# Antibody Fv mutations against a phage tail protein

Target, a phage tail protein (possibly a single domain of it): MAETFNNASVKLTTTSATDIYQAPTGNAADRAIVLSCLVANVDGTNNADITITVTDGSNNVLSTLASTITVPADASLEVIANKLILKQSQKVRATASAANDLEVTLSALEITV

Starting Fv, numbered sequentially along each chain: VH: QVQLVQSGAEVKKPGSSVKVSCKASGYTFTLYPMHWVRQAPGQGLEWMGWIFLLFDDEQYNEKFKGRVTITADKSTSTAYMELSSLRSEDTAVYYCARISRWDSYWGQGTTVTVSS VL: DIQMTQSPSSLSASVGDRVTITCKASQNIDDYLAWYQQKPGKAPKSLISSATTLQSGVPSRFSGSGSGTDFTLTISSLQPEDFATYFCQQDYGKTVTFGQGTKVEIK

The two are predicted to dock like this:
Amino acid sequence: MAETFNNASVKLTTTSATDIYQAPTGNAADRAIVLSCLVANVDGTNNADITITVTDGSNNVLSTLASTITVPADASLEVIANKLILKQSQKVRATASAANDLEVTLSALEITV
Amino acid sequence: QVQLVQSGAEVKKPGSSVKVSCKASGYTFTLYPMHWVRQAPGQGLEWMGWIFLLFDDEQYNEKFKGRVTITADKSTSTAYMELSSLRSEDTAVYYCARISRWDSYWGQGTTVTVSS
Amino acid sequence: DIQMTQSPSSLSASVGDRVTITCKASQNIDDYLAWYQQKPGKAPKSLISSATTLQSGVPSRFSGSGSGTDFTLTISSLQPEDFATYFCQQDYGKTVTFGQGTKVEIK
Repeated sequence: MAETFNNASVKLTTTSATDIYQAPTGNAADRAIVLSCLVANVDGTNNADITITVTDGSNNVLSTLASTITVPADASLEVIANKLILKQSQKVRATASAANDLEVTLSALEITV
Repeated sequence: QVQLVQSGAEVKKPGSSVKVSCKASGYTFTLYPMHWVRQAPGQGLEWMGWIFLLFDDEQYNEKFKGRVTITADKSTSTAYMELSSLRSEDTAVYYCARISRWDSYWGQGTTVTVSS
Repeated sequence: DIQMTQSPSSLSASVGDRVTITCKASQNIDDYLAWYQQKPGKAPKSLISSATTLQSGVPSRFSGSGSGTDFTLTISSLQPEDFATYFCQQDYGKTVTFGQGTKVEIK
């Protein structure tokens, strides 16, 4: 078994769904434990909404963690209340209501066997 | 040193069940999947499934789904494979194995004979 | 499921011969391939992991190559103790699958 800490830092420059992080794509027993998923609104004046989904490796939505949740100007939102387990190849994806307002930082522990 | 020690040979009648045990030592039992693989006389290796206690997860070969149950006891570091509704074609050597992309460790095998 | 196809199914060779066994995956498995040797009445013995990594205690005459879909096990100079059946195995996909085996017989 191997353990690897990883992170992803993404500025949402469009309003399209964007890949933030993908769990290891190796064998079916591989996992990622998402430790945090912070969404920051770096626009000093405008609110923006965030949608966070868990998908499979082909971007099919498996569940929604946040659906059009407002992140106030200069504020941040932690989307993961407790640890989130991703199975092999599953993704966290984000969609912003406005370009260039929101940044996402995700940290994970990857377990490969 | 990783060791996998299996229970002894079994002779069973058709329609009954068999439960094979595999005691692991030399590593942290919960941190690796335990696989079960069988080999009929003169045949190749056939994967049956795995159990992964760290995530409380299991995966089965569809061929055996409904007849096979893989369990484990973390307090004794022992995995179990139970195969129900036995048929003569289930006659095989059954192995437990810790399989990873870096290494593998195999039990000595348990011969299960299904005959009338 | 990912199918693993070995070639040949059997072969006869003399001591000292170079032996090559191939394994083809039905789809990309990166380097998630292992080679095993099995003698009658014994559990499989790991020879190669991750397509190319020689396992501890395995003689250097054994080597593995390939990635993706096409893999090769080579025995550079066959010895009498190498009479056995050889299997490839993948664990990239949702299931584990094995090749059908290659029986190596001493001529």

All structures here were modeled, and every statement about binding is a prediction drawn from the modeled interface, not a measurement.

## 1. Heavy-chain P33→A/F52→Y

The starting Fv served as the first template. Its heavy-chain P33, in CDR-H1, lay against the target's C-terminal V113, while F52, in CDR-H2, touched target A29 and V113. The double mutant was a far poorer predicted binder, and the template was kept.

No reliable complex emerged. Alanine offers less nonpolar surface than proline and tyrosine adds a hydroxyl, but this mutant could not separate their effects.

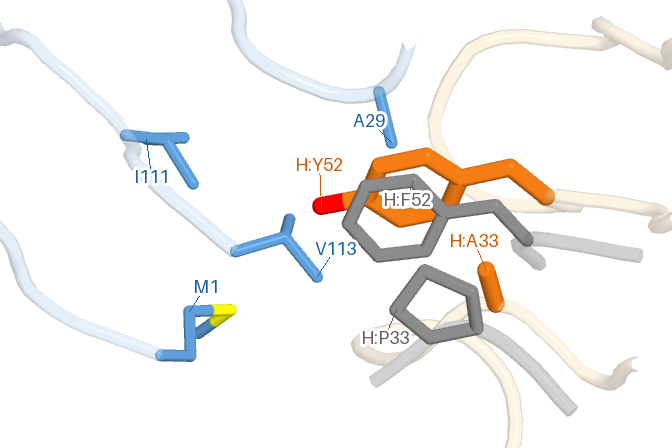
Heavy-chain P33→A/F52→Y with target M1, A29, I111 and V113; old side chains are gray, new ones orange and target residues blue. Here and below, any dashes link polar atoms that lie close in one sampled model; a bond that most other predictions lack is treated as absent in the text.

## 2. Heavy-chain S100→W

Heavy-chain S100, in CDR-H3, only grazed target V113. Replacing it with tryptophan was predicted to be severely damaging, and the mutation was dropped.

The model could not place this Fv with confidence. The space beside the target's C-terminus may be too small for an indole ring.

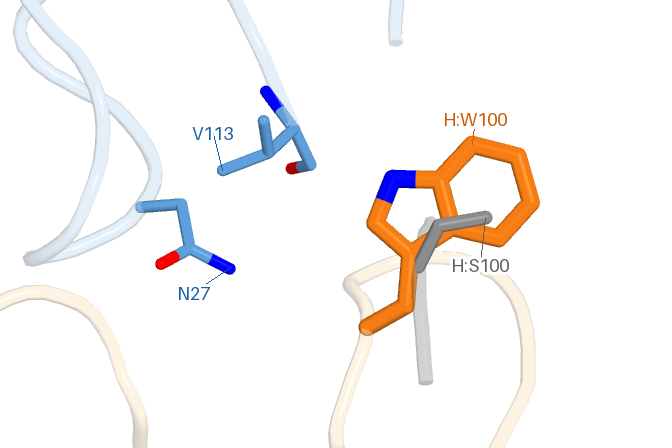
Heavy-chain S100→W with target N27 and V113.

## 3. Heavy-chain D57→L/S100→R

Heavy-chain D57, in CDR-H2, formed a salt bridge with target R31, and S100 sat at the edge of target V113. Together the mutations were predicted to weaken binding sharply, so neither was retained.

The binding mode became uncertain. Leucine cannot pair with a positive charge, and arginine is bulky for a position where tryptophan had already fared badly. Either could have been responsible.

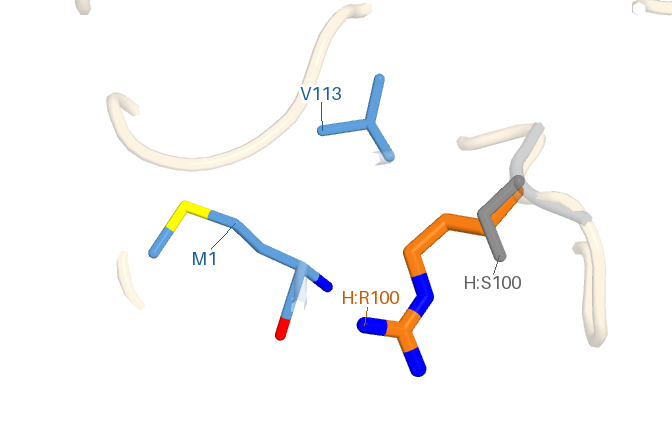
Heavy-chain S100→R with target M1 and V113.

## 4. Heavy-chain W102→F/light-chain D91→Y

Heavy-chain W102, in CDR-H3, spanned both ends of the target chain, touching M1, A2, T112 and V113. Light-chain D91, in CDR-L3, brushed target N27. This mutant was a poorer predicted binder and did not replace the template.

Heavy-chain F102 held target M1 and A2 but lost T112 and V113. Light-chain Y91 made a hydrogen bond from its backbone to target N27, and heavy-chain R101 settled against target V113. These gains apparently did not offset the smaller ring's shorter reach, although the tyrosine may have carried its own cost.

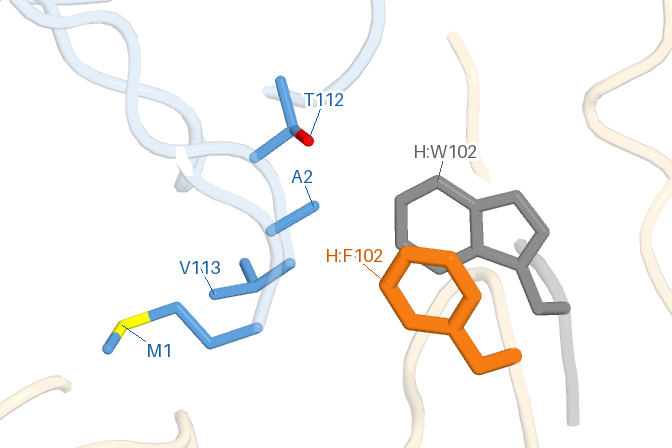
Heavy-chain W102→F with target M1, A2, T112 and V113.

## 5. Light-chain D91→N

Light-chain D91, in marginal contact with target N27, was exchanged for its neutral amide counterpart. The mutation was predicted to be tolerated, with essentially no change in binding, and the template stayed as it was.

The asparagine likewise only skimmed target N27. A negative charge seemed to matter little at this peripheral position.

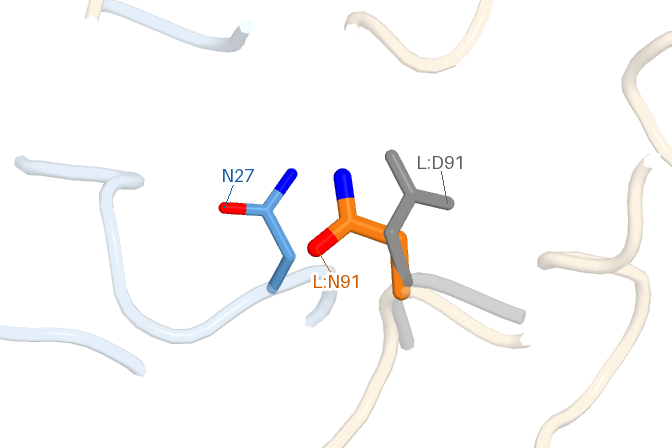
Light-chain D91→N with target N27.

## 6. Heavy-chain L31→F/P33→T/R101→E/light-chain Y92→S

Heavy-chain L31 and P33 rested on target M1 and V113, respectively, and heavy-chain R101 lightly touched V113. Light-chain Y92 covered target G26. The combination was predicted to be highly damaging and was set aside.

No dependable structure of the complex resulted. The mutations reshaped CDR-H1, reversed a charge in CDR-H3 and removed a ring from the target's glycine, too much at once to assign blame.

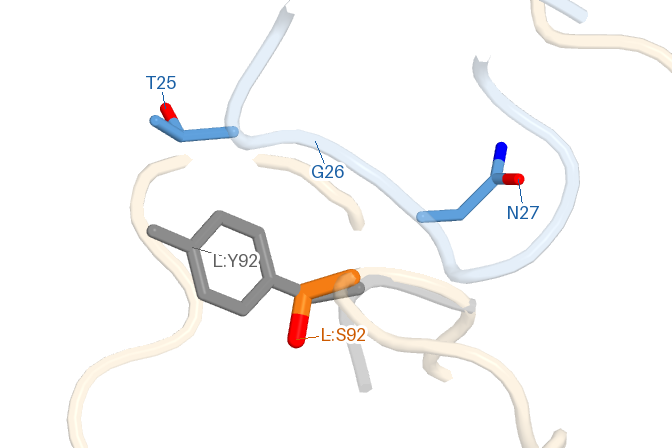
Light-chain Y92→S with target T25, G26 and N27.

## 7. Heavy-chain F55→E/W102→Q

Heavy-chain F55, in CDR-H2, lay across target R31, I85 and I111, all on strands, while W102 covered the target's two termini. Predicted binding weakened greatly, and the template was unchanged.

The model found no convincing arrangement. Glutamate might in principle pair with target R31, but it suits the neighboring isoleucines poorly, and glutamine lacks tryptophan's broad face. Losing both aromatic side chains probably removed much of the hydrophobic contact.

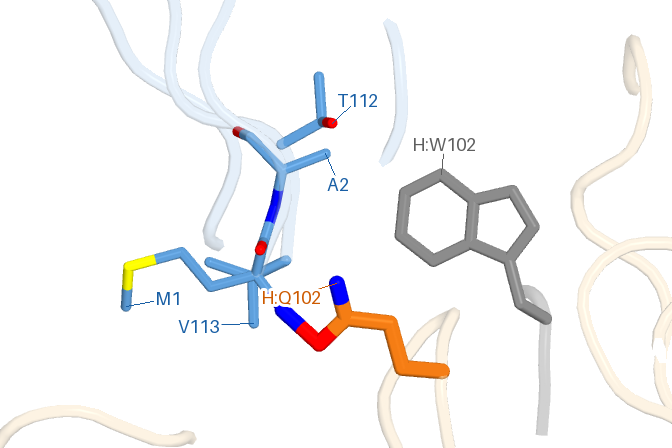
Heavy-chain W102→Q with target M1, A2, T112 and V113.

## 8. Heavy-chain L31→V/Y32→I/P33→M/F55→D

Heavy-chain L31 and Y32 both contacted target M1, with Y32 also hydrogen-bonding to its backbone. Heavy-chain P33 met target V113, and F55 met target R31, I85 and I111. The result was a much poorer predicted binder, which was discarded.

Its position on the target was unresolved. Isoleucine cannot supply tyrosine's side-chain hydrogen bond, and aspartate again put a charge beside the target's isoleucines. Both were plausible costs, but neither was tested alone.

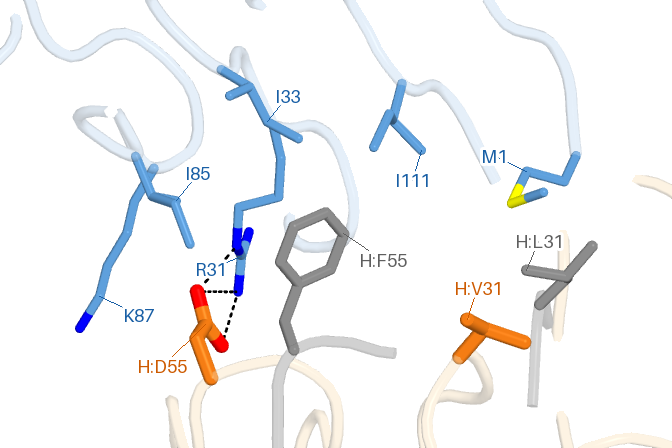
Heavy-chain L31→V/F55→D with target M1, R31, I33, I85, K87 and I111.

## 9. Light-chain Y32→F

Light-chain Y32, in CDR-L1, rested against target G26. Removing its hydroxyl was predicted to be advantageous, and this mutant became the template.

The phenylalanine kept the contact with target G26, and the gains appeared on the other chain. Heavy-chain R101 now formed a salt bridge with target D30, leaned on T112 and hydrogen-bonded to the backbone of V113. The hydroxyl may have hindered the arginine from reaching this position, which would make the benefit indirect.

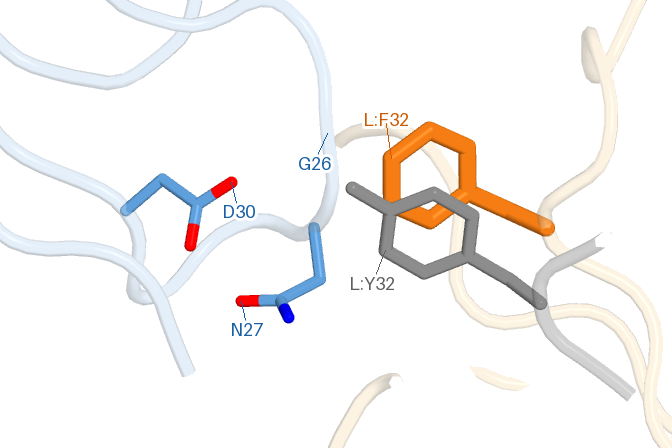
Light-chain Y32→F with target G26, N27 and D30.

## 10. Heavy-chain R101→P/light-chain Y92→Q

In the new template, heavy-chain R101 engaged target D30, T112 and V113, and light-chain Y92 lay on target G26. The pair was predicted to weaken binding drastically and was not carried forward.

The complex could not be modeled with confidence. Proline cannot reproduce arginine's salt bridge or side-chain hydrogen bond and might distort CDR-H3. Losing the flat ring over target G26 could also have contributed.

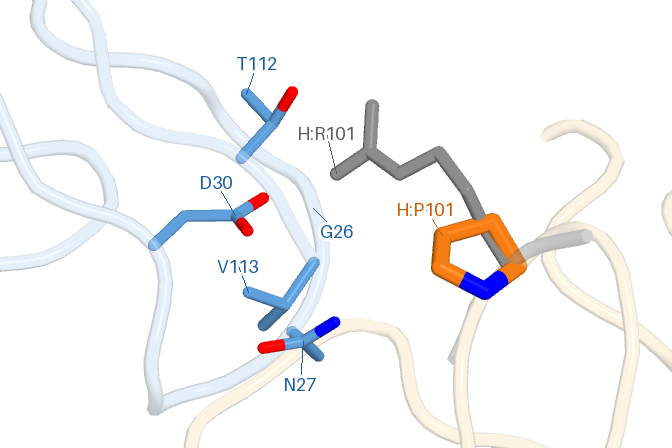
Heavy-chain R101→P with target G26, N27, D30, T112 and V113.

## 11. Heavy-chain P33→I/F55→N/light-chain F32→Y/G93→S

Heavy-chain P33 touched target A29 and V113, and F55 covered target R31, I85 and I111. Light-chain F32 contacted target G26, while light-chain G93 made backbone-to-backbone hydrogen bonds with target G26 and A28. Predicted binding was far weaker, so the template remained.

No trustworthy binding mode was found. The mutant undid the favorable change of mutant 9 and again made heavy-chain position 55 polar. Every mutant lacking heavy-chain P33 or F55 had fared badly, though always with other mutations present.

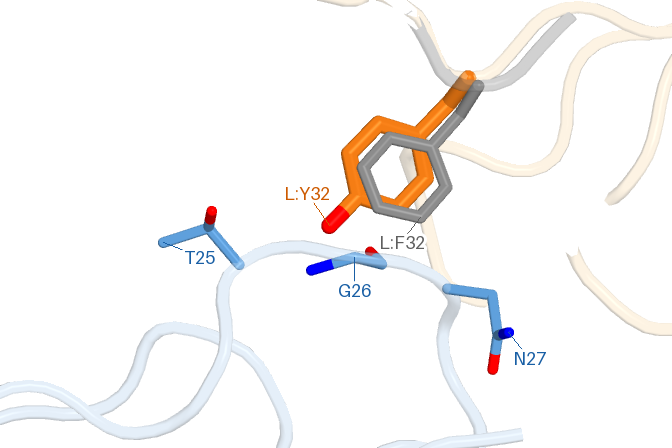
Light-chain F32→Y with target T25, G26 and N27.

## 12. Heavy-chain L31→K/F52→Y

Heavy-chain L31 lay against target M1, and heavy-chain F52 against target A29. The mutant was a better predicted binder and took over as the template.

Lysine still touched target M1, presumably through its aliphatic stem, and tyrosine still touched A29, so the contacts did not explain the gain. Because F52→Y was accommodated here, P33→A became the likelier liability in mutant 1, although the templates differed.

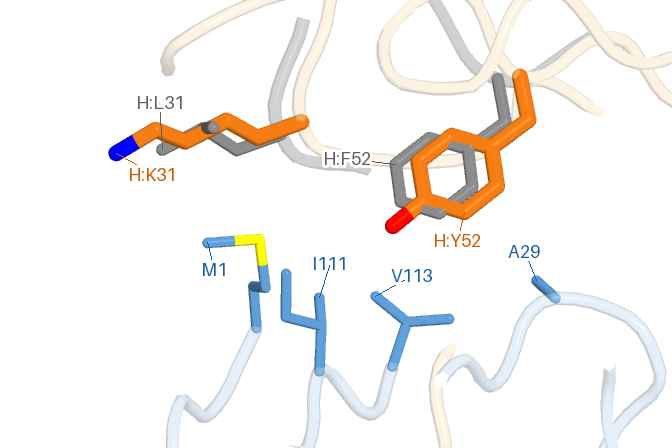
Heavy-chain L31→K/F52→Y with target M1, A29, I111 and V113.

## 13. Heavy-chain K31→L/S100→T/light-chain D31→N/G93→R

Heavy-chain K31 contacted target M1, and S100 barely reached target V113. Light-chain D31 had no consistent partner on the target, and the backbone of light-chain G93 hydrogen-bonded to that of target A28. These mutations were predicted to strengthen binding, and all passed into the next template.

The restored heavy-chain L31 stayed on target M1, and light-chain N31 remained without a steady contact. Heavy-chain T100 packed against target V113, suggesting room for an extra methyl where much larger side chains had not been accommodated. Light-chain R93 made backbone-to-backbone hydrogen bonds with target G26 and A28 and a hydrogen bond to the backbone of T25. It also lay against target Q88 and hydrogen-bonded to it through its own backbone. The threonine and arginine were the likeliest contributors, but neither was isolated.

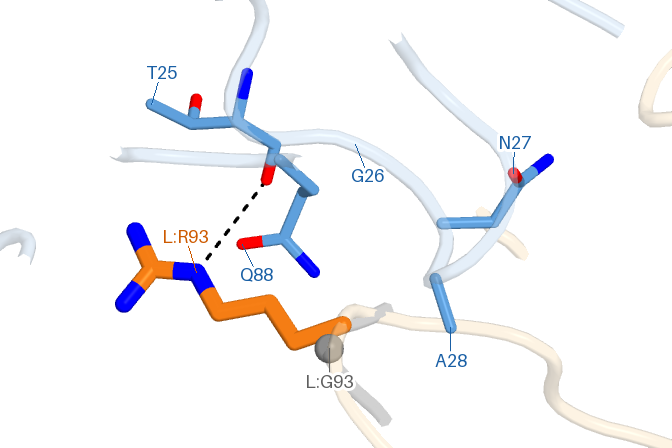
Light-chain G93→R with target T25, G26, N27, A28 and Q88.

## 14. Heavy-chain D57→Y

Heavy-chain D57 now formed salt bridges with both target R31 and K87. Tyrosine in its place was predicted to be very damaging, and the aspartate was kept.

The model no longer gave a well-defined complex. Together with D57→L in mutant 3, this suggested that the basic patch needs a compact, negatively charged partner.

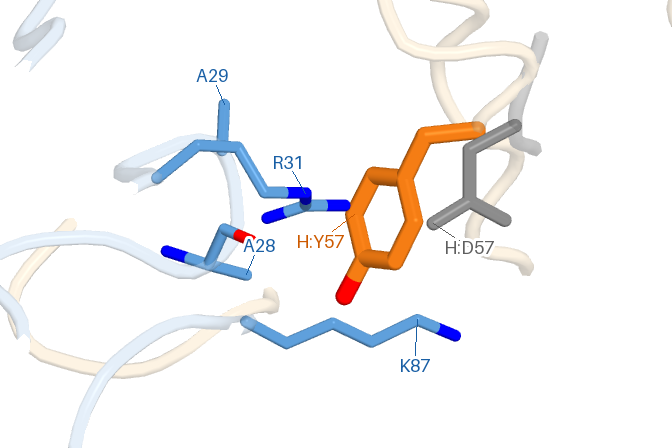
Heavy-chain D57→Y with target A28, A29, R31 and K87.

## 15. Heavy-chain R101→L/light-chain F32→Y

Heavy-chain R101 paired with target D30, lay along T112 and V113, and hydrogen-bonded to the V113 backbone. Light-chain F32 sat on target G26. This mutant was a far poorer predicted binder, leaving the template in place.

Its placement on the target was unreliable. Leucine can make neither of the arginine's polar interactions, and the tyrosine restored the hydroxyl whose removal had helped. Their separate costs remained unknown.

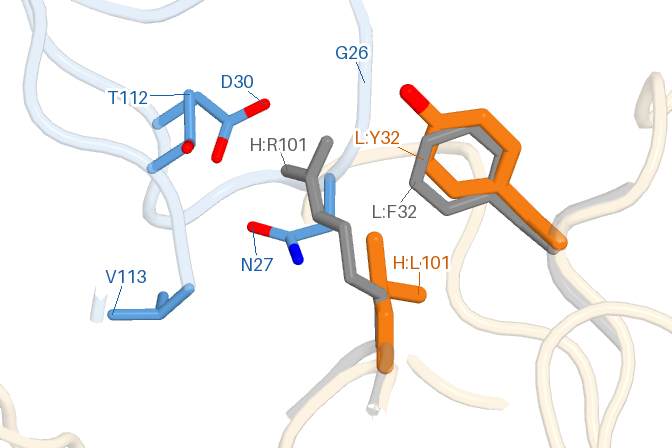
Heavy-chain R101→L/light-chain F32→Y with target G26, N27, D30, T112 and V113.

## The resulting design

Mutant 13 was the best overall, a far better predicted binder than the starting Fv, with a confidently modeled interface. It carried heavy-chain F52→Y/S100→T and light-chain D31→N/Y32→F/G93→R.

Final Fv: VH: QVQLVQSGAEVKKPGSSVKVSCKASGYTFTLYPMHWVRQAPGQGLEWMGWIYLLFDDEQYNEKFKGRVTITADKSTSTAYMELSSLRSEDTAVYYCARITRWDSYWGQGTTVTVSS VL: DIQMTQSPSSLSASVGDRVTITCKASQNIDNFLAWYQQKPGKAPKSLISSATTLQSGVPSRFSGSGSGTDFTLTISSLQPEDFATYFCQQDYRKTVTFGQGTKVEIK

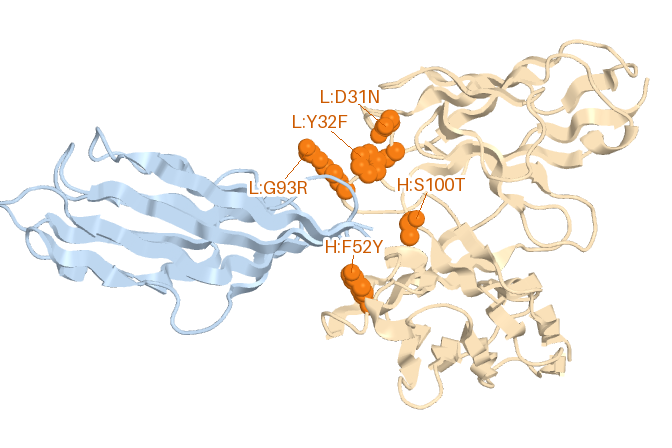
The final complex, with the target in pale blue, the Fv in pale orange and side chains that differ from the start as orange spheres.

## What the predictions favored

At the target's neighboring termini, the predictions favored heavy-chain W102 spanning M1, A2, T112 and V113. Heavy-chain L31 and Y32 also covered M1, while P33 and a small side chain such as threonine at heavy-chain position 100 met V113. On the strands, hydrophobic heavy-chain F55 lay over target R31, I33, I85 and I111, assisted by heavy-chain L54.

Complementary charges were favored at two sites: heavy-chain D57 against target R31 and K87, and heavy-chain R101 against target D30. The target's T25–A29 loop was served by aromatic rings, with light-chain F32 and Y92 on G26 and heavy-chain W50 and Y52 around A28 and A29, and by hydrogen bonds from light-chain R93.

Single mutations argued against tryptophan at heavy-chain position 100, tyrosine in place of heavy-chain D57, and a hydroxyl on the ring at light-chain position 32. On the less certain evidence of combined mutations, the predictions also favored keeping heavy-chain P33, R101 and W102 and light-chain Y92, and avoiding polar replacements for heavy-chain F55.